# Redesigning a helical minibinder against a bacterial HPr domain-containing protein

Target, the HPr domain-containing protein: MTRPSTENDYAERMVEIRHEEGLHMRPAMQFVDCANNFESQISVQKDTQIVDAKSIMQVTMLAATRGTILKCTARGRDAREAVETLAKILEEGIPPDKGQEKSKEKGPKPP

Starting binder, 67 residues: SPREKLIAKAEKILAPYNKVADKMEKKYKELKASGASPEAIEKLMEEMEPEVEKVLAVHKILAILRA

In silico complex, binder last:
């Protein structure tokens, strides 16, 4: 299906971190890994700090904790999906069973 | 001015940490590309955590000085 193409697709979403650990180490790794699966340029803003969502160092340096409100911004062909997926990670976190040992048992399910 | 001198000093303190951040970024991407286990990657993150904390503290000071 042909879709009208602007120069760049764009999406943004405000999200509150609900994950108890915030964007600390393991959640940050999972967030960044997910961001790197998308083609879009993705940014995360905390207050006046804007970082590259695909950089593990920049994301960890936000020091974002539970209750922090972030603005996720993406520009590219998959911008909407990128923002929605990343926002879910920040709000819901990654299930401990899924992130450790049970990913294989849940492998038959589609992503 | 004294504030500009403090900013310049803080930026000089950060310069070597830019290389640390680049190094960690590169190691992280290399481990992911090689199919390293989540445990191996988590160990890398733990190893780098003290340096991240130092960089974060200086960046917070710079943000205050530049505001």

The site was a largely helical target surface rich in methionine (Met25, Met29, Met57 and Met61), with Ile56, the loop residue Ser55 and the charged Arg26 and Asp33 alongside. The binder met it with two helices, and every swap below was made in the binder. All structures and binding effects were predicted from computer-built interfaces, and none was measured.

## Round 1: p.Glu25Ile, p.Lys32Arg and p.Ile41Met

In the first helix, Glu25 hydrogen-bonded to target Ser55 and the backbone of Ile56 and Met57, while Lys32 formed a salt bridge with target Asp33. Ile41, in the second helix, rested on target Met29. Together, the swaps were predicted to impair binding severely. No reliable pose emerged. Isoleucine's side chain cannot accept hydrogen bonds, a plausible cause, though no swap was isolated.

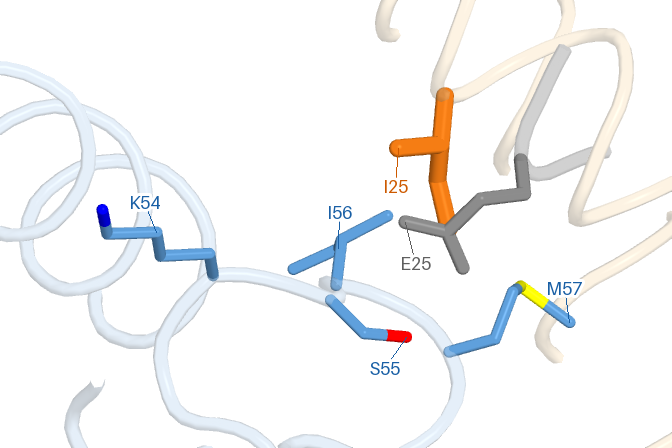
p.Glu25Ile by target Ser55, Ile56 and Met57, with the old side chain gray, the new one orange and target residues blue. The close-ups each come from a single predicted structure, whose polar contacts are dashed; some don't hold up in repeat predictions, and the text doesn't count them.

## Round 2: p.Pro38Lys

Pro38, in the second helix, had no lasting target contact. Predicted binding was essentially unchanged. Lysine also stayed clear of the target, and the starting design was retained.

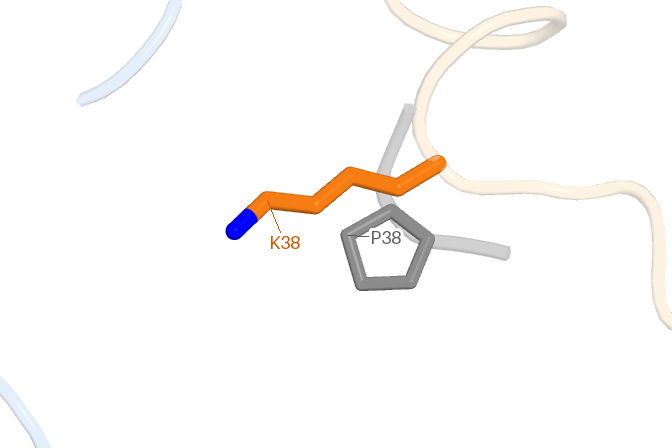
p.Pro38Lys, with no target residue near enough to draw.

## Round 3: p.Pro38Lys and p.His59Arg

The same swap was paired with one at His59, which grazed target Met61 from the second helix. This design was predicted to bind better and became the best design so far. Arg59 hydrogen-bonded to the backbone of target Met61, on which binder Val52 now packed. Since Lys38 alone had changed little, arginine's long, hydrogen-donating side chain probably made the difference.

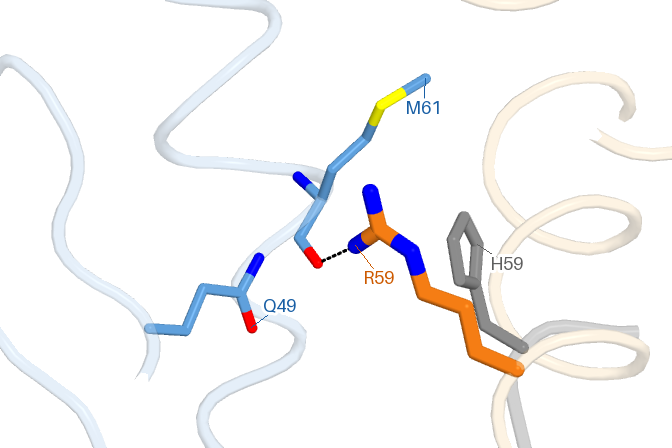
p.His59Arg near target Gln49 and Met61, with the old binder overlaid on the new pose.

## Round 4: p.Tyr28Ile, p.Lys32Arg and p.Leu56Glu

Tyr28, in the first helix, lay against target Met29 and Ile56 and hydrogen-bonded to Asp33, the partner of binder Lys32. Leu56, in the second, covered target Met61 and Ala63. The variant was predicted to bind far worse and was discarded. Its pose was uncertain; removing a ring and placing charge against nonpolar groups could both have contributed.

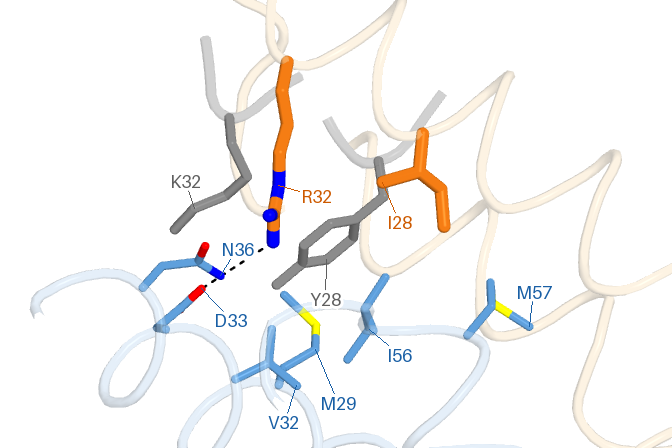
p.Tyr28Ile and p.Lys32Arg near target Met29, Asp33 and Ile56.

## Round 5: p.Ile41Leu and p.Arg59Phe

Ile41 only brushed target Met29, while Arg59 bonded to the target's Met61 backbone. The pair was predicted to impair binding and was dropped. Leu41 remained marginal, Phe59 merely grazed target Gln49 and Met61, and binder Tyr28 lost its hydrogen bond. Phenylalanine's inability to replace arginine as a donor was a likely factor.

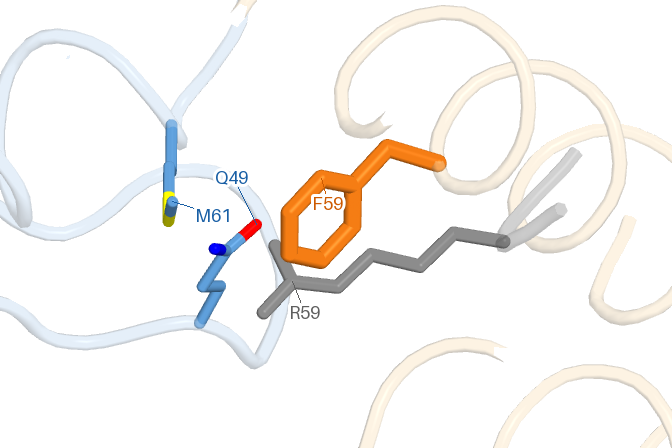
p.Arg59Phe beside target Gln49 and Met61.

## Round 6: p.Glu25Asp

Glu25 engaged target Ser55 and the backbone of Ile56 and Met57, where a target helix begins. Shortening it by one carbon was predicted to improve binding, and the swap was carried forward. Asp25 kept every hydrogen bond, and both it and binder Val52 gained packing on target Met57. A helix start exposes backbone NH groups that suit a carboxylate, and the shorter side chain may have allowed a closer fit.

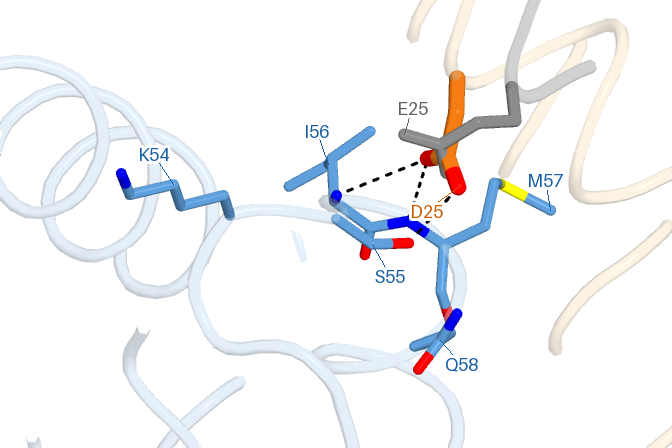
p.Glu25Asp beside target Ser55, Ile56 and Met57.

## Round 7: p.Ala21Ile and p.Asp25Thr

Ala21, in the first helix, sat against target Met57, one turn from the hydrogen bonds of Asp25. Much worse binding was predicted, so neither swap was kept. No dependable pose was found. Isoleucine may have crowded the contact, or threonine may have been a poor substitute for the carboxylate.

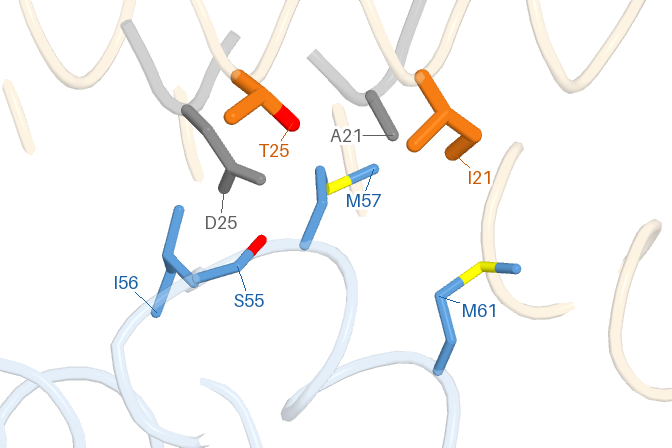
p.Asp25Thr and p.Ala21Ile near target Ser55, Ile56, Met57 and Met61.

## Round 8: p.Glu49Thr

Glu49, in the second helix, leaned on target Met25. The swap left predicted binding about the same and was not adopted. Threonine hardly reached that methionine, suggesting that the original contact contributed little.

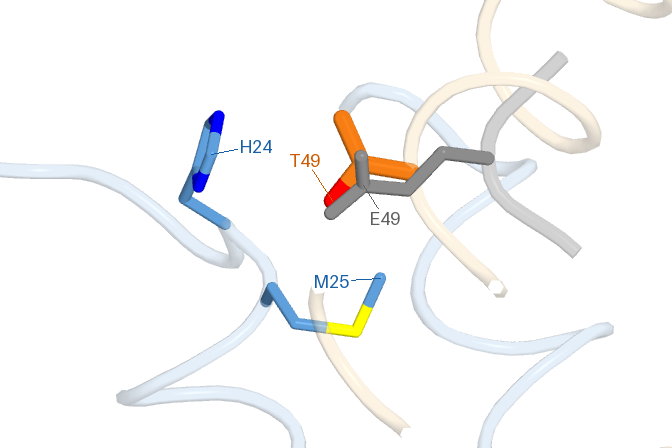
p.Glu49Thr near target His24 and Met25.

## Round 9: p.Glu49Thr, p.Glu51Ile and p.Arg66Lys

Along the second helix, Glu49 leaned on target Met25, Glu51 skimmed target Met57, and Arg66 had no steady partner. The combination was predicted to improve binding and became the best design so far. Ile51 packed on target Met57, Thr49 made only slight contact, and Lys66 remained free. A nonpolar side chain beside methionine was the likeliest source of the gain, though it was not tested alone.

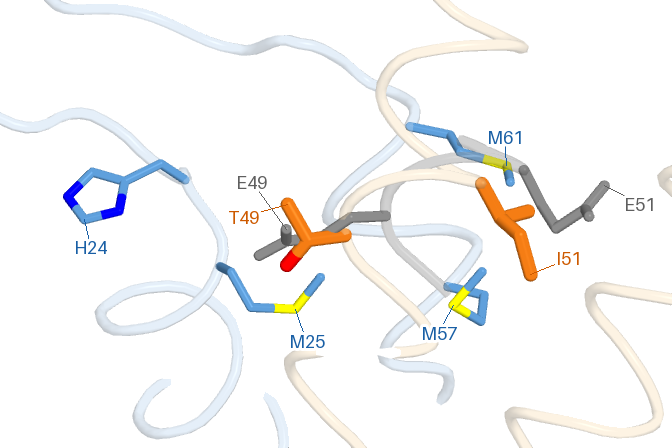
p.Glu51Ile and p.Glu49Thr near target His24, Met25, Met57 and Met61.

## Round 10: p.Tyr28Phe, p.Ile41Val and p.Val52Thr

Tyr28 joined packing to a hydrogen bond with target Asp33, Ile41 brushed target Met29, and Val52 nestled among target Met57, Thr60 and Met61. These modest swaps were predicted to impair binding greatly and were set aside. Phe28 kept the packing without the bond, Val41 stayed peripheral, and Thr52 touched only target Met25 and Met61. Either losing a bonded hydroxyl or adding one among methionines could have been costly.

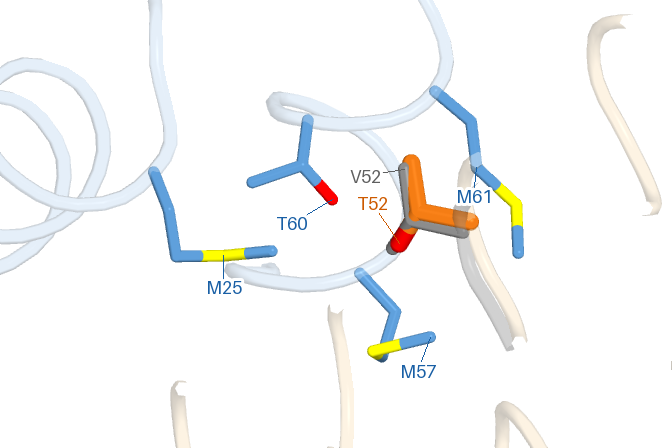
p.Val52Thr among target Met25, Met57, Thr60 and Met61.

## Round 11: p.Ala21Ser and p.Ile51Met

Ala21 and Ile51 both packed on target Met57. The resulting design was predicted to bind far worse and went no further. Both replacements still touched that methionine, but binder Val52 lost target Met57 and Thr60. Added polarity or flexibility may have disturbed the fit, although the contacts did not fully explain so large a drop.

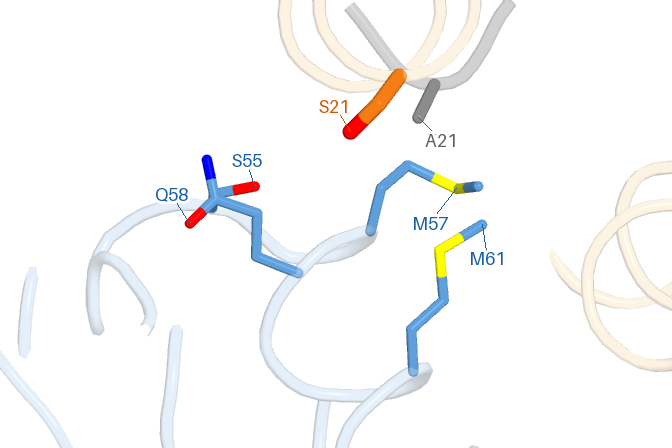
p.Ala21Ser near target Ser55, Met57, Gln58 and Met61.

## Round 12: p.Asp25Glu, p.Thr49Glu and p.Leu56Asn

Asp25 bonded to the target's helix start, Thr49 grazed target Met25, and Leu56 covered target Met61 and Ala63. The swaps were predicted to impair binding and were not retained. Each position kept its partners, but binder Ile51 lost target Met57. The longer acid at 25, consistent with round 6, and polar Asn56 against nonpolar groups were both plausible causes.

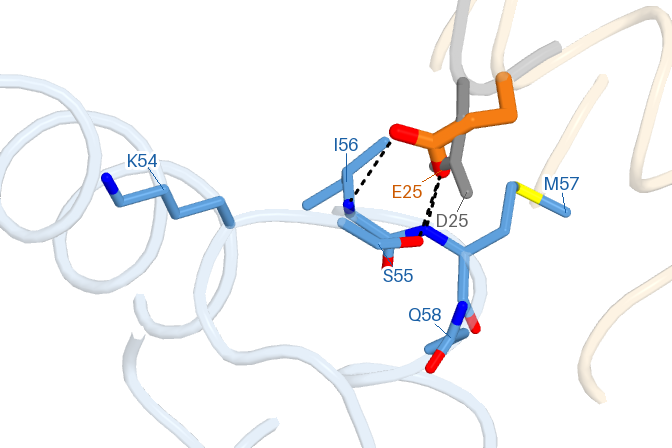
p.Asp25Glu beside target Ser55, Ile56 and Met57.

## Round 13: p.Val55Leu

Val55, in the second helix, rested on target Met61. With leucine, the design was predicted to bind worse, so valine stayed. The contact persisted, and binder Arg59 also packed on that methionine. Contacts alone did not explain the loss; perhaps the larger side chain fitted less well.

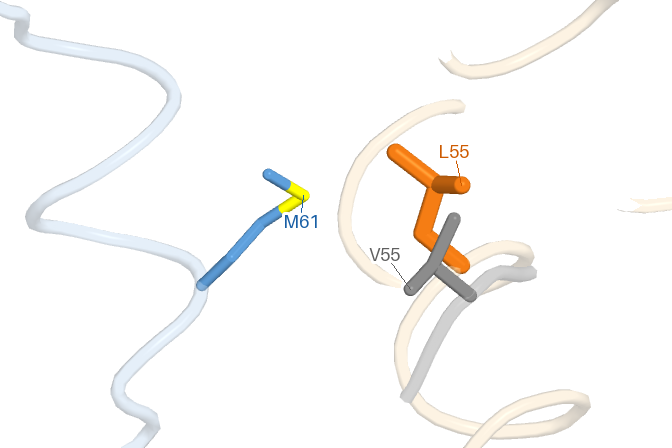
p.Val55Leu against target Met61.

## Round 14: p.Thr49Tyr

Thr49 made only glancing contact with target Met25. Tyrosine was predicted to impair binding and was not kept. Its ring packed on target His24 and Met25, but binder Met48 lost target Met25 and binder Ile51 lost target Met57. A position that tolerated glutamate and threonine apparently fitted a ring only at its neighbors' expense.

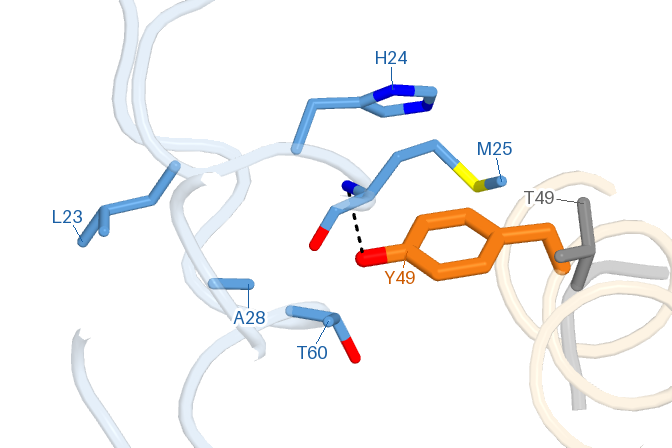
p.Thr49Tyr near target His24, Met25 and Thr60.

## Round 15: p.Met24Leu

Met24, in the first helix, packed on target Met57. The swap was predicted to make little difference, and methionine stayed. Leucine made the same contact, suggesting that either nonpolar side chain served.

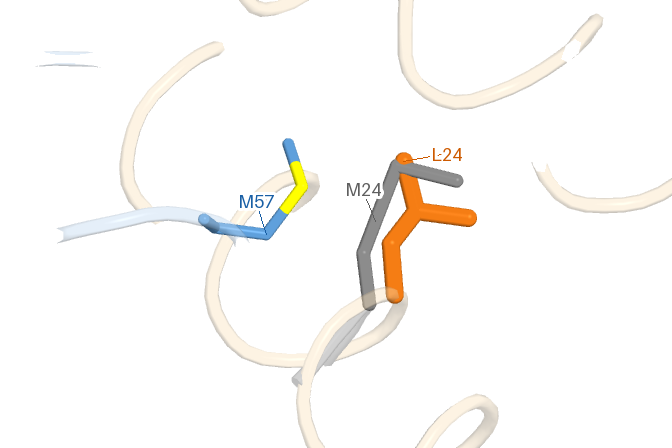
p.Met24Leu against target Met57.

## Round 16: p.Tyr28Ile

Tyr28 spanned target Met29 and Ile56 while bonding to Asp33. On its own, this swap was predicted to impair binding severely, and tyrosine remained. Ile28 touched only target Ile56, while binder Met48 lost target Met25 and Ile56. Tyrosine's reach and hydroxyl probably both helped seat the interface, in keeping with rounds 4 and 10.

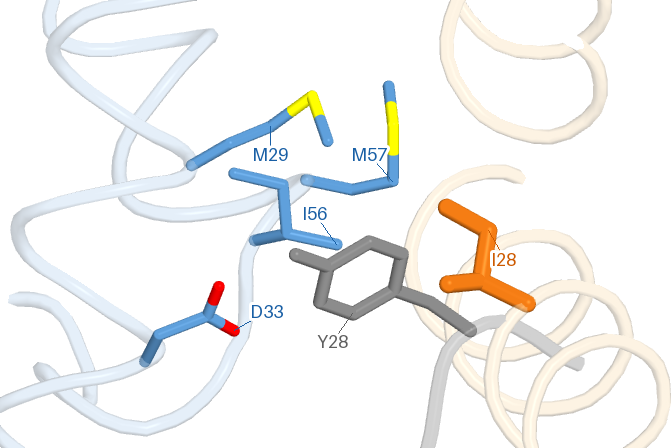
p.Tyr28Ile near target Met29, Asp33, Ile56 and Met57.

## Round 17: p.Pro16Lys and p.Lys66Arg

Neither Pro16, in the first helix, nor Lys66, in the second, held any steady target contact. Predicted binding hardly moved, and the swaps were left out. Their replacements were equally detached, suggesting that position 66 had mattered little in round 9.

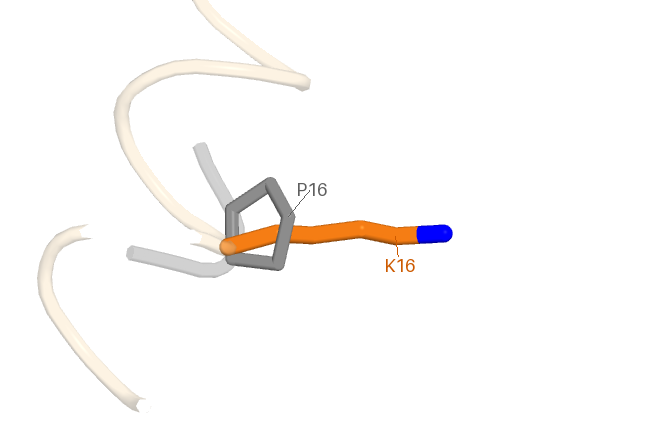
p.Pro16Lys, with no target residue close enough to show.

## What the target favored

The best design overall came from round 9 and carried p.Glu25Asp, p.Pro38Lys, p.Glu49Thr, p.Glu51Ile, p.His59Arg and p.Arg66Lys. It was predicted, with a confidently modelled interface, to bind far better than the start.

Final binder: SPREKLIAKAEKILAPYNKVADKMDKKYKELKASGASKEAIEKLMEEMTPIVEKVLAVRKILAILKA

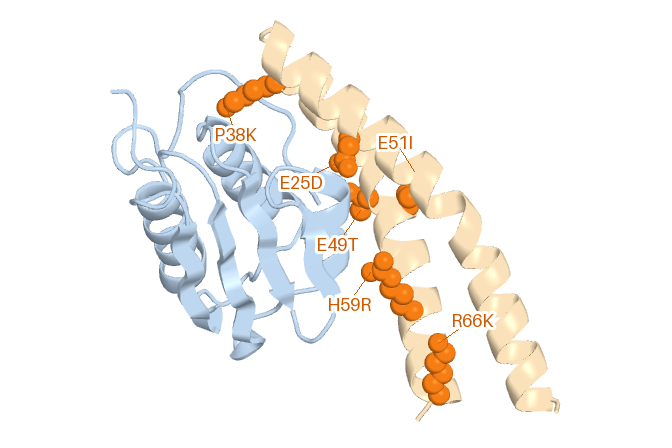
The final complex, with the target pale blue, the binder pale orange and side chains differing from the start as orange spheres.

The predictions favored closely fitted nonpolar side chains over the target's methionines: binder Ala21, Met24 (or leucine) and Ile51 on Met57, and binder Val52, Val55 and Leu56 on Met61. Binder Met45 and Met48 covered target Met25 but were never varied.

Around this core, the predictions favored a short acid at binder position 25 for the target's helix start, tyrosine at 28 for packing and bonding to target Asp33, and arginine at 59 for the target's Met61 backbone. Binder Lys32 and Glu42 formed salt bridges with target Asp33 and Arg26, though their individual worth was not isolated.

The predictions argued against extra bulk at binder positions 49 and 55 and against losing Tyr28. Less certainly, because those swaps came in groups, they also disfavored removing the acid at 25 or placing polar side chains at 21, 52 and 56.